# Mutating a minibinder against a DUF6985 domain

The target is a bacterial DUF6985 domain-containing protein, possibly just one domain of it. Its binding site combines a strand surface carrying aromatic residues with acidic loops and a short helical stretch.

Target sequence: MYNVEKCQYPEIVTDDFFKYTSKRVSGFAGLQIRDGACGGRSSSKKSDGTVHFCCDKDLETEVFFDVIKWVEQNAQDILDLSLASFEEVYWEMRDLIIESLIDEHPDDVVPSISGYKDLKALCGVVAVHIKGSGTTTKPRFGIEFGCNWEDEHGAGVSFNGLDIIESGYASDAFDFE

Starting 74-residue minibinder: VKEELEEFEEEAERLEEAASGADPEEARELYREARELKRRFEAFAEENGVEPIEARRVHYAIKRLLKDVDKRMR

Backbone model:
Amino acid sequence: MYNVEKCQYPEIVTDDFFKYTSKRVSGFAGLQIRDGACGGRSSSKKSDGTVHFCCDKDLETEVFFDVIKWVEQNAQDILDLSLASFEEVYWEMRDLIIESLIDEHPDDVVPSISGYKDLKALCGVVAVHIKGSGTTTKPRFGIEFGCNWEDEHGAGVSFNGLDIIESGYASDAFDFE
Amino acid sequence: VKEELEEFEEEAERLEEAASGADPEEARELYREARELKRRFEAFAEENGVEPIEARRVHYAIKRLLKDVDKRMR
């Protein structure tokens, strides 16, 4: 039973706190599909690039859509920057996970990679969080990921345009102004 | 369902307050509690078909909590 009016949603669903919409962003295609309340459940199917966008309910709808369009137009760069920012922590977490594994091959969970682009198969977008502190030509937003190398915290990146402000845990994709 | 989601959020907030000022040993126990809260929330959401967007505030609170407690453990 949902409080969200999913059967009659317009393009945007608004609840007490947030606006939501979904859009296919072709530059995000090929990532994992991340489901579950916290984005921790992955699927064997690859995403077609459909992602959820979220903002505070008070952000103007026109601004929200303009930033979504900007993200869509820059999606490949955004993804490349995000994955590159995860590469070092991936190796650190892989070492820790290998030390704790019992009865599992590490390559089934955290395979060796040839470069950051290989991380595309190991994570997926949970949501894109758009903030009102940016502009429509240099937006402030975060990308929240579920990922194989960090089940509890997830991964997240916040941007000002194409400049990464923070790369860390999932909360770093939304816990900012 | 809405009442239960509010209860999860409130519990996350109480753990967040307890984490403020916690030493590493206290933080380790709070981390165990935060992981259990996350597990209970995920199970509740799955059992009841709660959409991720409906549960966004609880999701935010739990992820913020996990990060803040993890920092205190060090």

The structures and binding effects here are all computed, with no experimental measurements behind them.

The binder's third helix runs across target F18, H129, E144 and F174, while its second sits against target A37, C38 and E152. Each round mutates the current lead, initially the starting design.

## Round 1: K38S and R74V

Set against the current lead, this variant is indistinguishable in predicted binding. Binder K38 touches target C38 and holds target E152 through a salt bridge and a backbone hydrogen bond, all of which serine gives up. Binder R74 only grazes target Y169, and valine makes no lasting contact. The contacts don't explain why losing the lysine is tolerated.

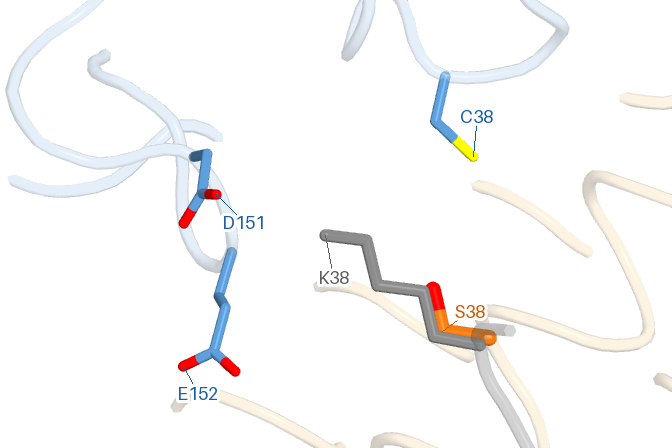
K38S near target C38, D151 and E152, with the old side chain gray, the new one orange and target residues blue. Only one of the repeated predictions is pictured each time, with dashes for its possible hydrogen bonds; only those that persist from model to model count as bonds in the text.

## Round 2: I53P and E54A

These mutations leave the binder neither more nor less potent in the prediction. Proline rests on target Y20 as isoleucine does, and binder position 54 has no stable partner either way. The lead stays.

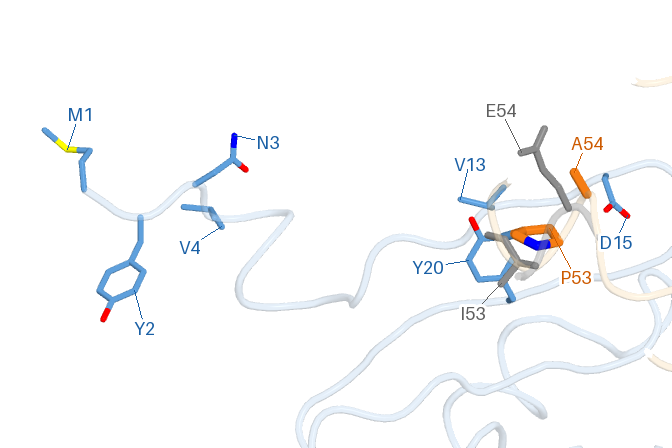
I53P and E54A with target residues including V13, D15 and Y20.

## Round 3: Y60W and K67L

The predicted effect on binding is a large reduction. Tryptophan keeps binder Y60's packing on target F18, H129 and F174 but loses its hydrogen bond to H129. Leucine still touches target Y169 but cannot replace binder K67's salt bridge to target D172. Either polar loss could be responsible.

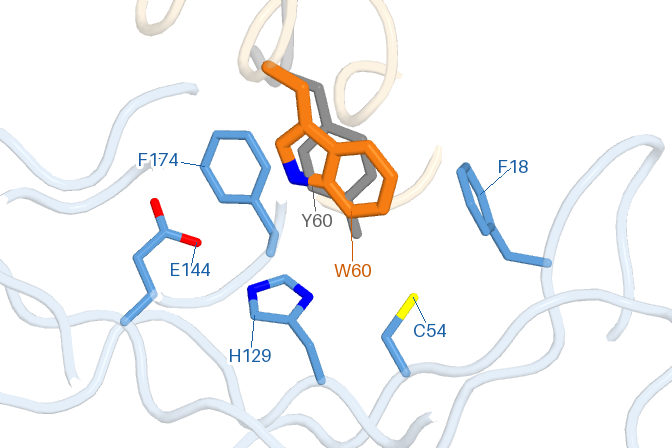
Y60W among target F18, C54, H129, E144 and F174.

## Round 4: R64L and L66Y

Compared with the lead, predicted binding is far inferior. Leucine trades binder R64's salt bridge with target D175 for packing on target F174 and D175. Binder L66 lies against target E152, and tyrosine adds a hydrogen bond there and reaches target H153. However, binder Y31 and K38 lose hydrogen bonds to that same loop, so the larger ring may disturb its neighbors.

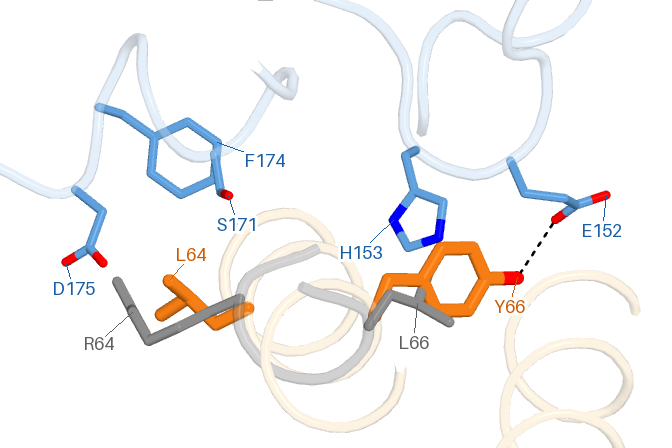
R64L and L66Y beside target E152, H153, F174 and D175.

## Round 5: E46M and L66H

This pair renders the binder much less potent in the model. Methionine removes binder E46's salt bridge to target R41. Histidine swaps leucine's packing on target E152 for a hydrogen bond, and binder Y31 again loses its bond to target H153. Either mutation could carry the cost.

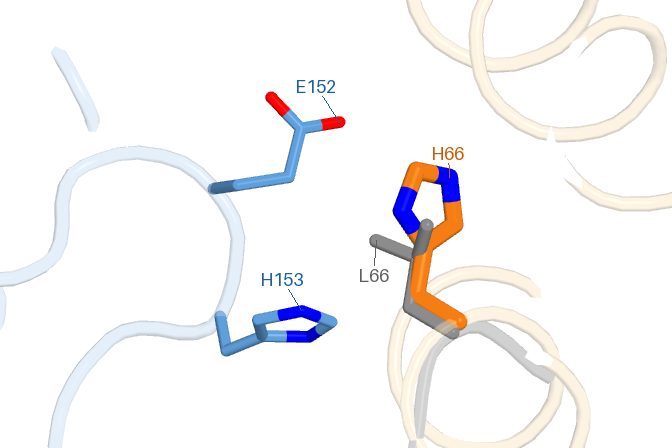
L66H next to target E152 and H153.

## Round 6: K2R and E51Q

The computed effect on binding is neutral. Neither binder position makes a lasting target contact before or after, which probably explains it. The lead is unchanged.

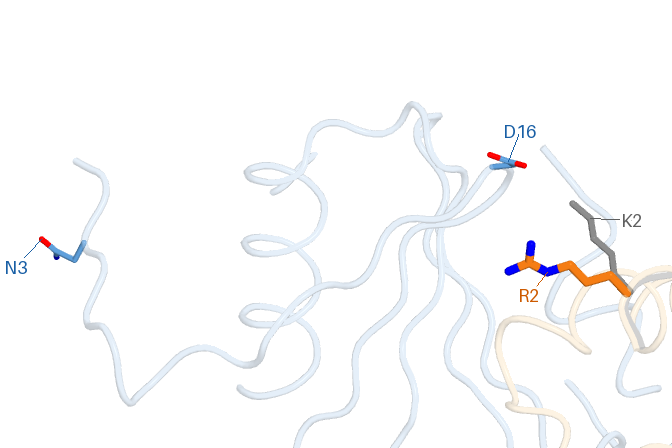
K2R with target N3 and D16.

## Round 7: E51R and R64K

In predicted binding, this variant cannot be told apart from the lead, which stays. Binder position 51 remains unengaged despite its reversed charge, and lysine reproduces arginine's packing and salt bridge with target D175.

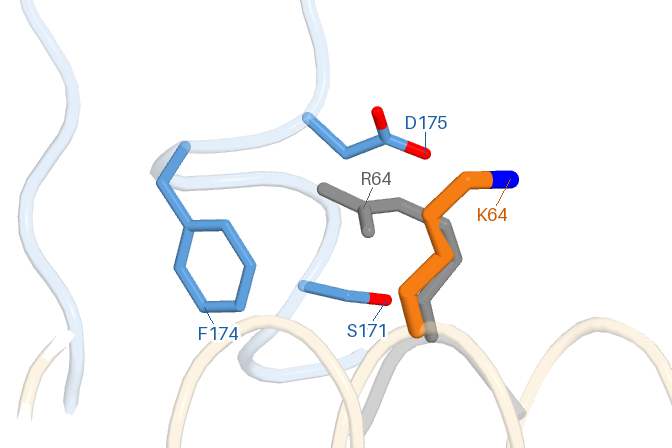
R64K near target S171, F174 and D175.

## Round 8: K63M and R64I

Together these make the binder more potent in the prediction. Binder K63 touches target F174 and hydrogen-bonds to the backbone of target E152. Methionine drops that bond but packs on target C38, H153 and F174. Isoleucine gives up the salt bridge to target D175 while packing on both it and F174.

Nonpolar side chains plausibly cover the target's phenylalanine without the cost of burying a charge, though the credit cannot be divided. This variant becomes the current lead.

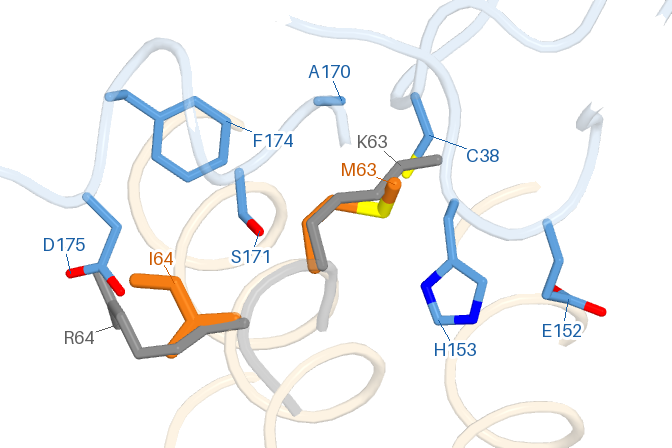
K63M and R64I with target C38, E152, H153, F174 and D175.

## Round 9: K38R and L66D

Judged against the new lead, the effect is a steep drop in predicted binding. Arginine keeps binder K38's hydrogen bond to the target E152 backbone, but loses the salt bridge, the target C38 contact and a backbone bond to target D151. Aspartate, like leucine in this lead, hardly reaches target E152 and H153. Its charge may still be unwelcome near an acidic loop.

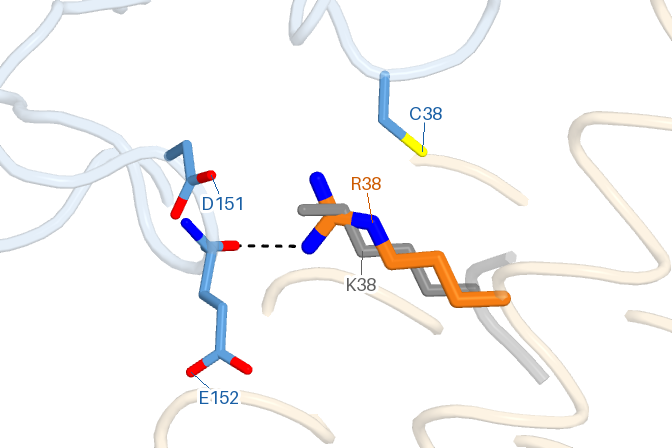
K38R beside target C38, D151 and E152.

## Round 10: F41P and L66F

This variant's modelled binding falls far below the lead's. Proline loses binder F41's packing on target A37 and C38, and may distort the second helix. Phenylalanine at 66 gains contact with target H153, but the salt bridges from binder K38 and E46 disappear.

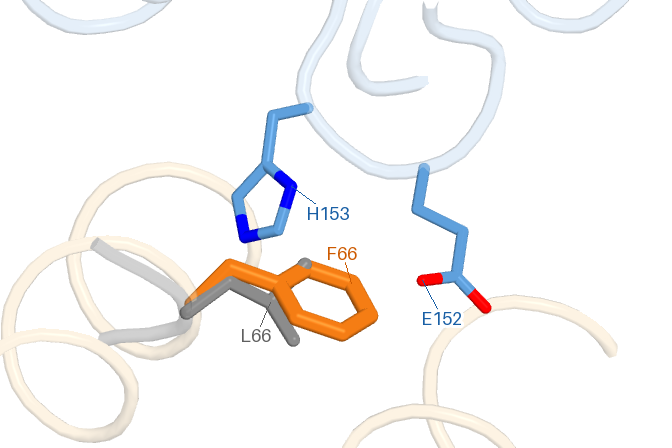
L66F near target E152 and H153.

## Round 11: K38L and K67A

These mutations render the binder less potent, as computed. Leucine retains only the target C38 contact. Alanine loses the salt bridge to target D172 and merely brushes target Y169. Since K38S was tolerated earlier, K67A is the likelier cause, although it is not tested alone.

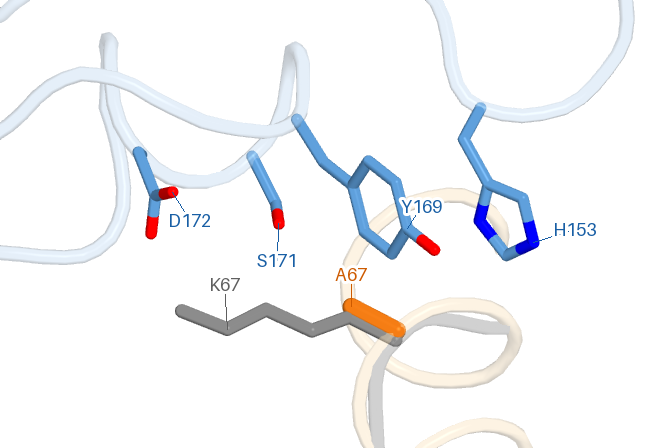
K67A with target H153, Y169, S171 and D172.

## Round 12: F41I and I64H

The predicted effect is a reduction in binding. Isoleucine at 41 scarcely reaches target A37 and misses target C38, both of which phenylalanine covers. Histidine replaces binder I64's packing on target F174 and D175 with a hydrogen bond to D175, which apparently does not offset the lost packing at the two positions.

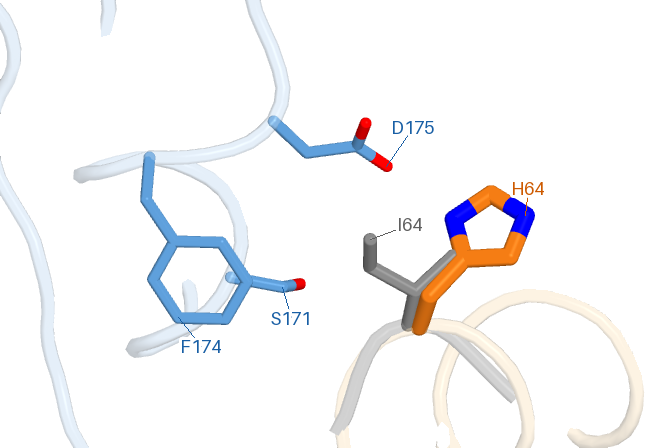
I64H beside target S171, F174 and D175.

## Round 13: R57Y and Y60R

Next to the lead, predicted binding is inferior. Tyrosine at 57 loses arginine's packing on target F17 and F18. Arginine at 60 still touches target F18 and F174, but leaves target H129 and brings a positive charge close to target K131. Lost contacts and repulsion may both contribute.

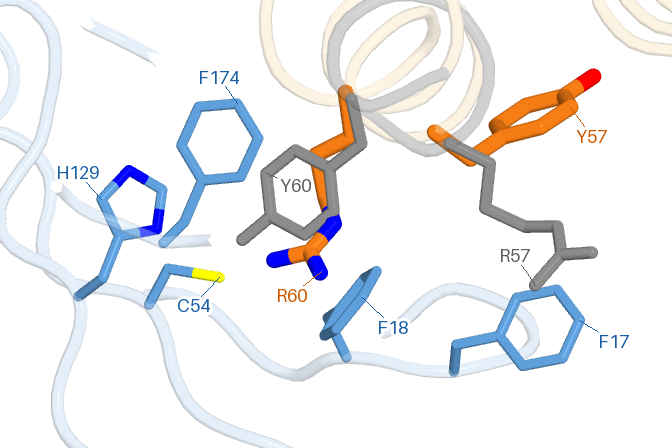
R57Y and Y60R with target F17, F18, H129 and F174.

## Round 14: I53K and L66Y

This pair makes the binder far less potent in the model. Lysine stays on target Y20 and adds a backbone hydrogen bond, but loses isoleucine's contact with target V13. Tyrosine packs on target E152 and H153, while binder K38 loses its salt bridge and its bond to target D151. As in round 4, L66Y accompanies disrupted contacts along this loop.

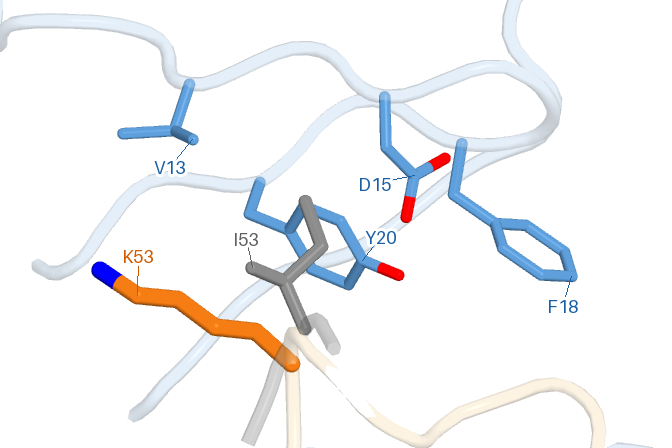
I53K near target V13, D15, F18 and Y20.

## Round 15: P52Y and R56L

The effect on predicted binding is an improvement. Binder P52 has no lasting partner, whereas tyrosine packs on target H52, V126, A127 and E144 and hydrogen-bonds to target H129 and E144. Leucine gives up the salt bridge binder R56 makes with E144 in this lead, keeps target F18 and adds target C54.

The ring seems to fill unused strand surface while supplying E144 with another polar partner, but neither mutation is isolated. Both are carried forward.

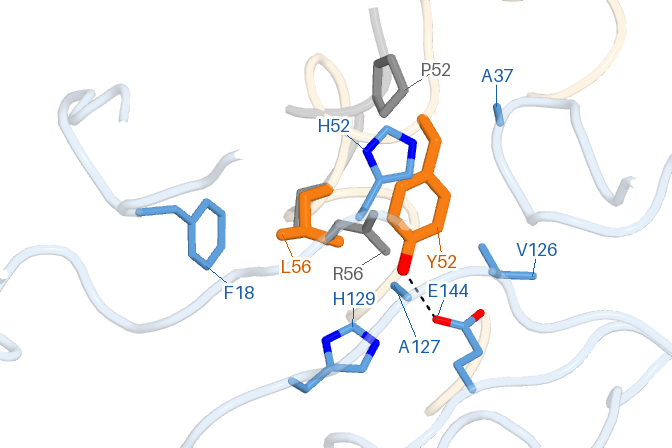
P52Y and R56L with target F18, H52, V126, A127, H129 and E144.

## Round 16: Y31F and D70E

Against this lead, computed binding is about the same. Phenylalanine loses binder Y31's hydrogen bond and most of its packing on target H153. Glutamate keeps binder D70's contacts with target H153 and Y169, adding a hydrogen bond to the former and packing on the latter. The changes may cancel, and neither is kept.

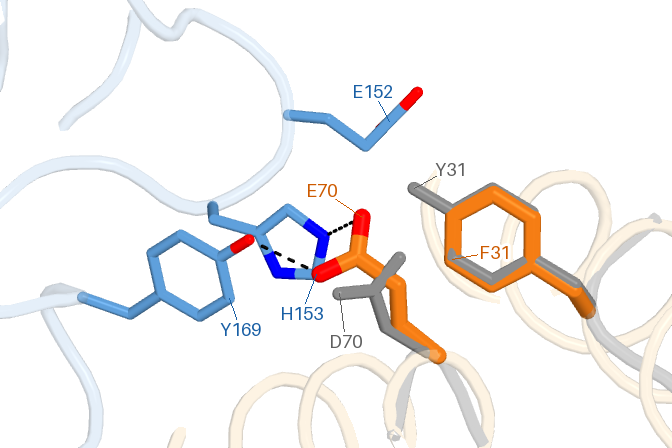
Y31F and D70E beside target E152, H153 and Y169.

## The resulting design

The best design is the round 15 lead, carrying P52Y, R56L, K63M and R64I. Its predicted binding is far better than the start's, and its interface is modelled with confidence.

Final sequence: VKEELEEFEEEAERLEEAASGADPEEARELYREARELKRRFEAFAEENGVEYIEALRVHYAIMILLKDVDKRMR

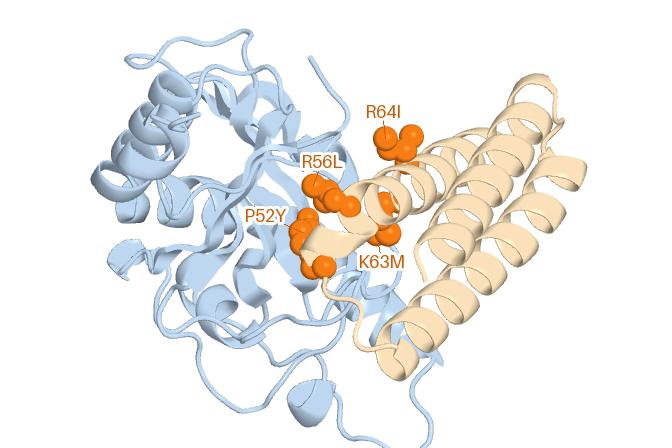
The final complex, with the target pale blue, the binder pale orange and side chains that differ from the start as orange spheres.

## What this target wants

The predictions favor nonpolar packing along the binder's third helix: L56 on target F18 and C54, and M63 and I64 around target F174. Tyrosines at binder 52 and 60 combine packing with hydrogen bonds to target H129, and both binder Y52 and H59 bond to target E144. Because mutations come in pairs, individual contributions remain inferences.

Around that core, the models favor keeping binder F41 on target A37 and C38, R57 on target F17 and F18, and K67 beside target D172 and D175. Binder Y31, R35, K38 and D70 engage target E152 and H153, though some substitutions are tolerated at 31, 38 and 70.

The predictions argue against proline at binder 41, tryptophan or arginine at 60, and removing the charge at 67. Above all, they favor leaving binder L66 alone: despite its modest contact, every variant placing a ring or an acid there is predicted to bind far worse.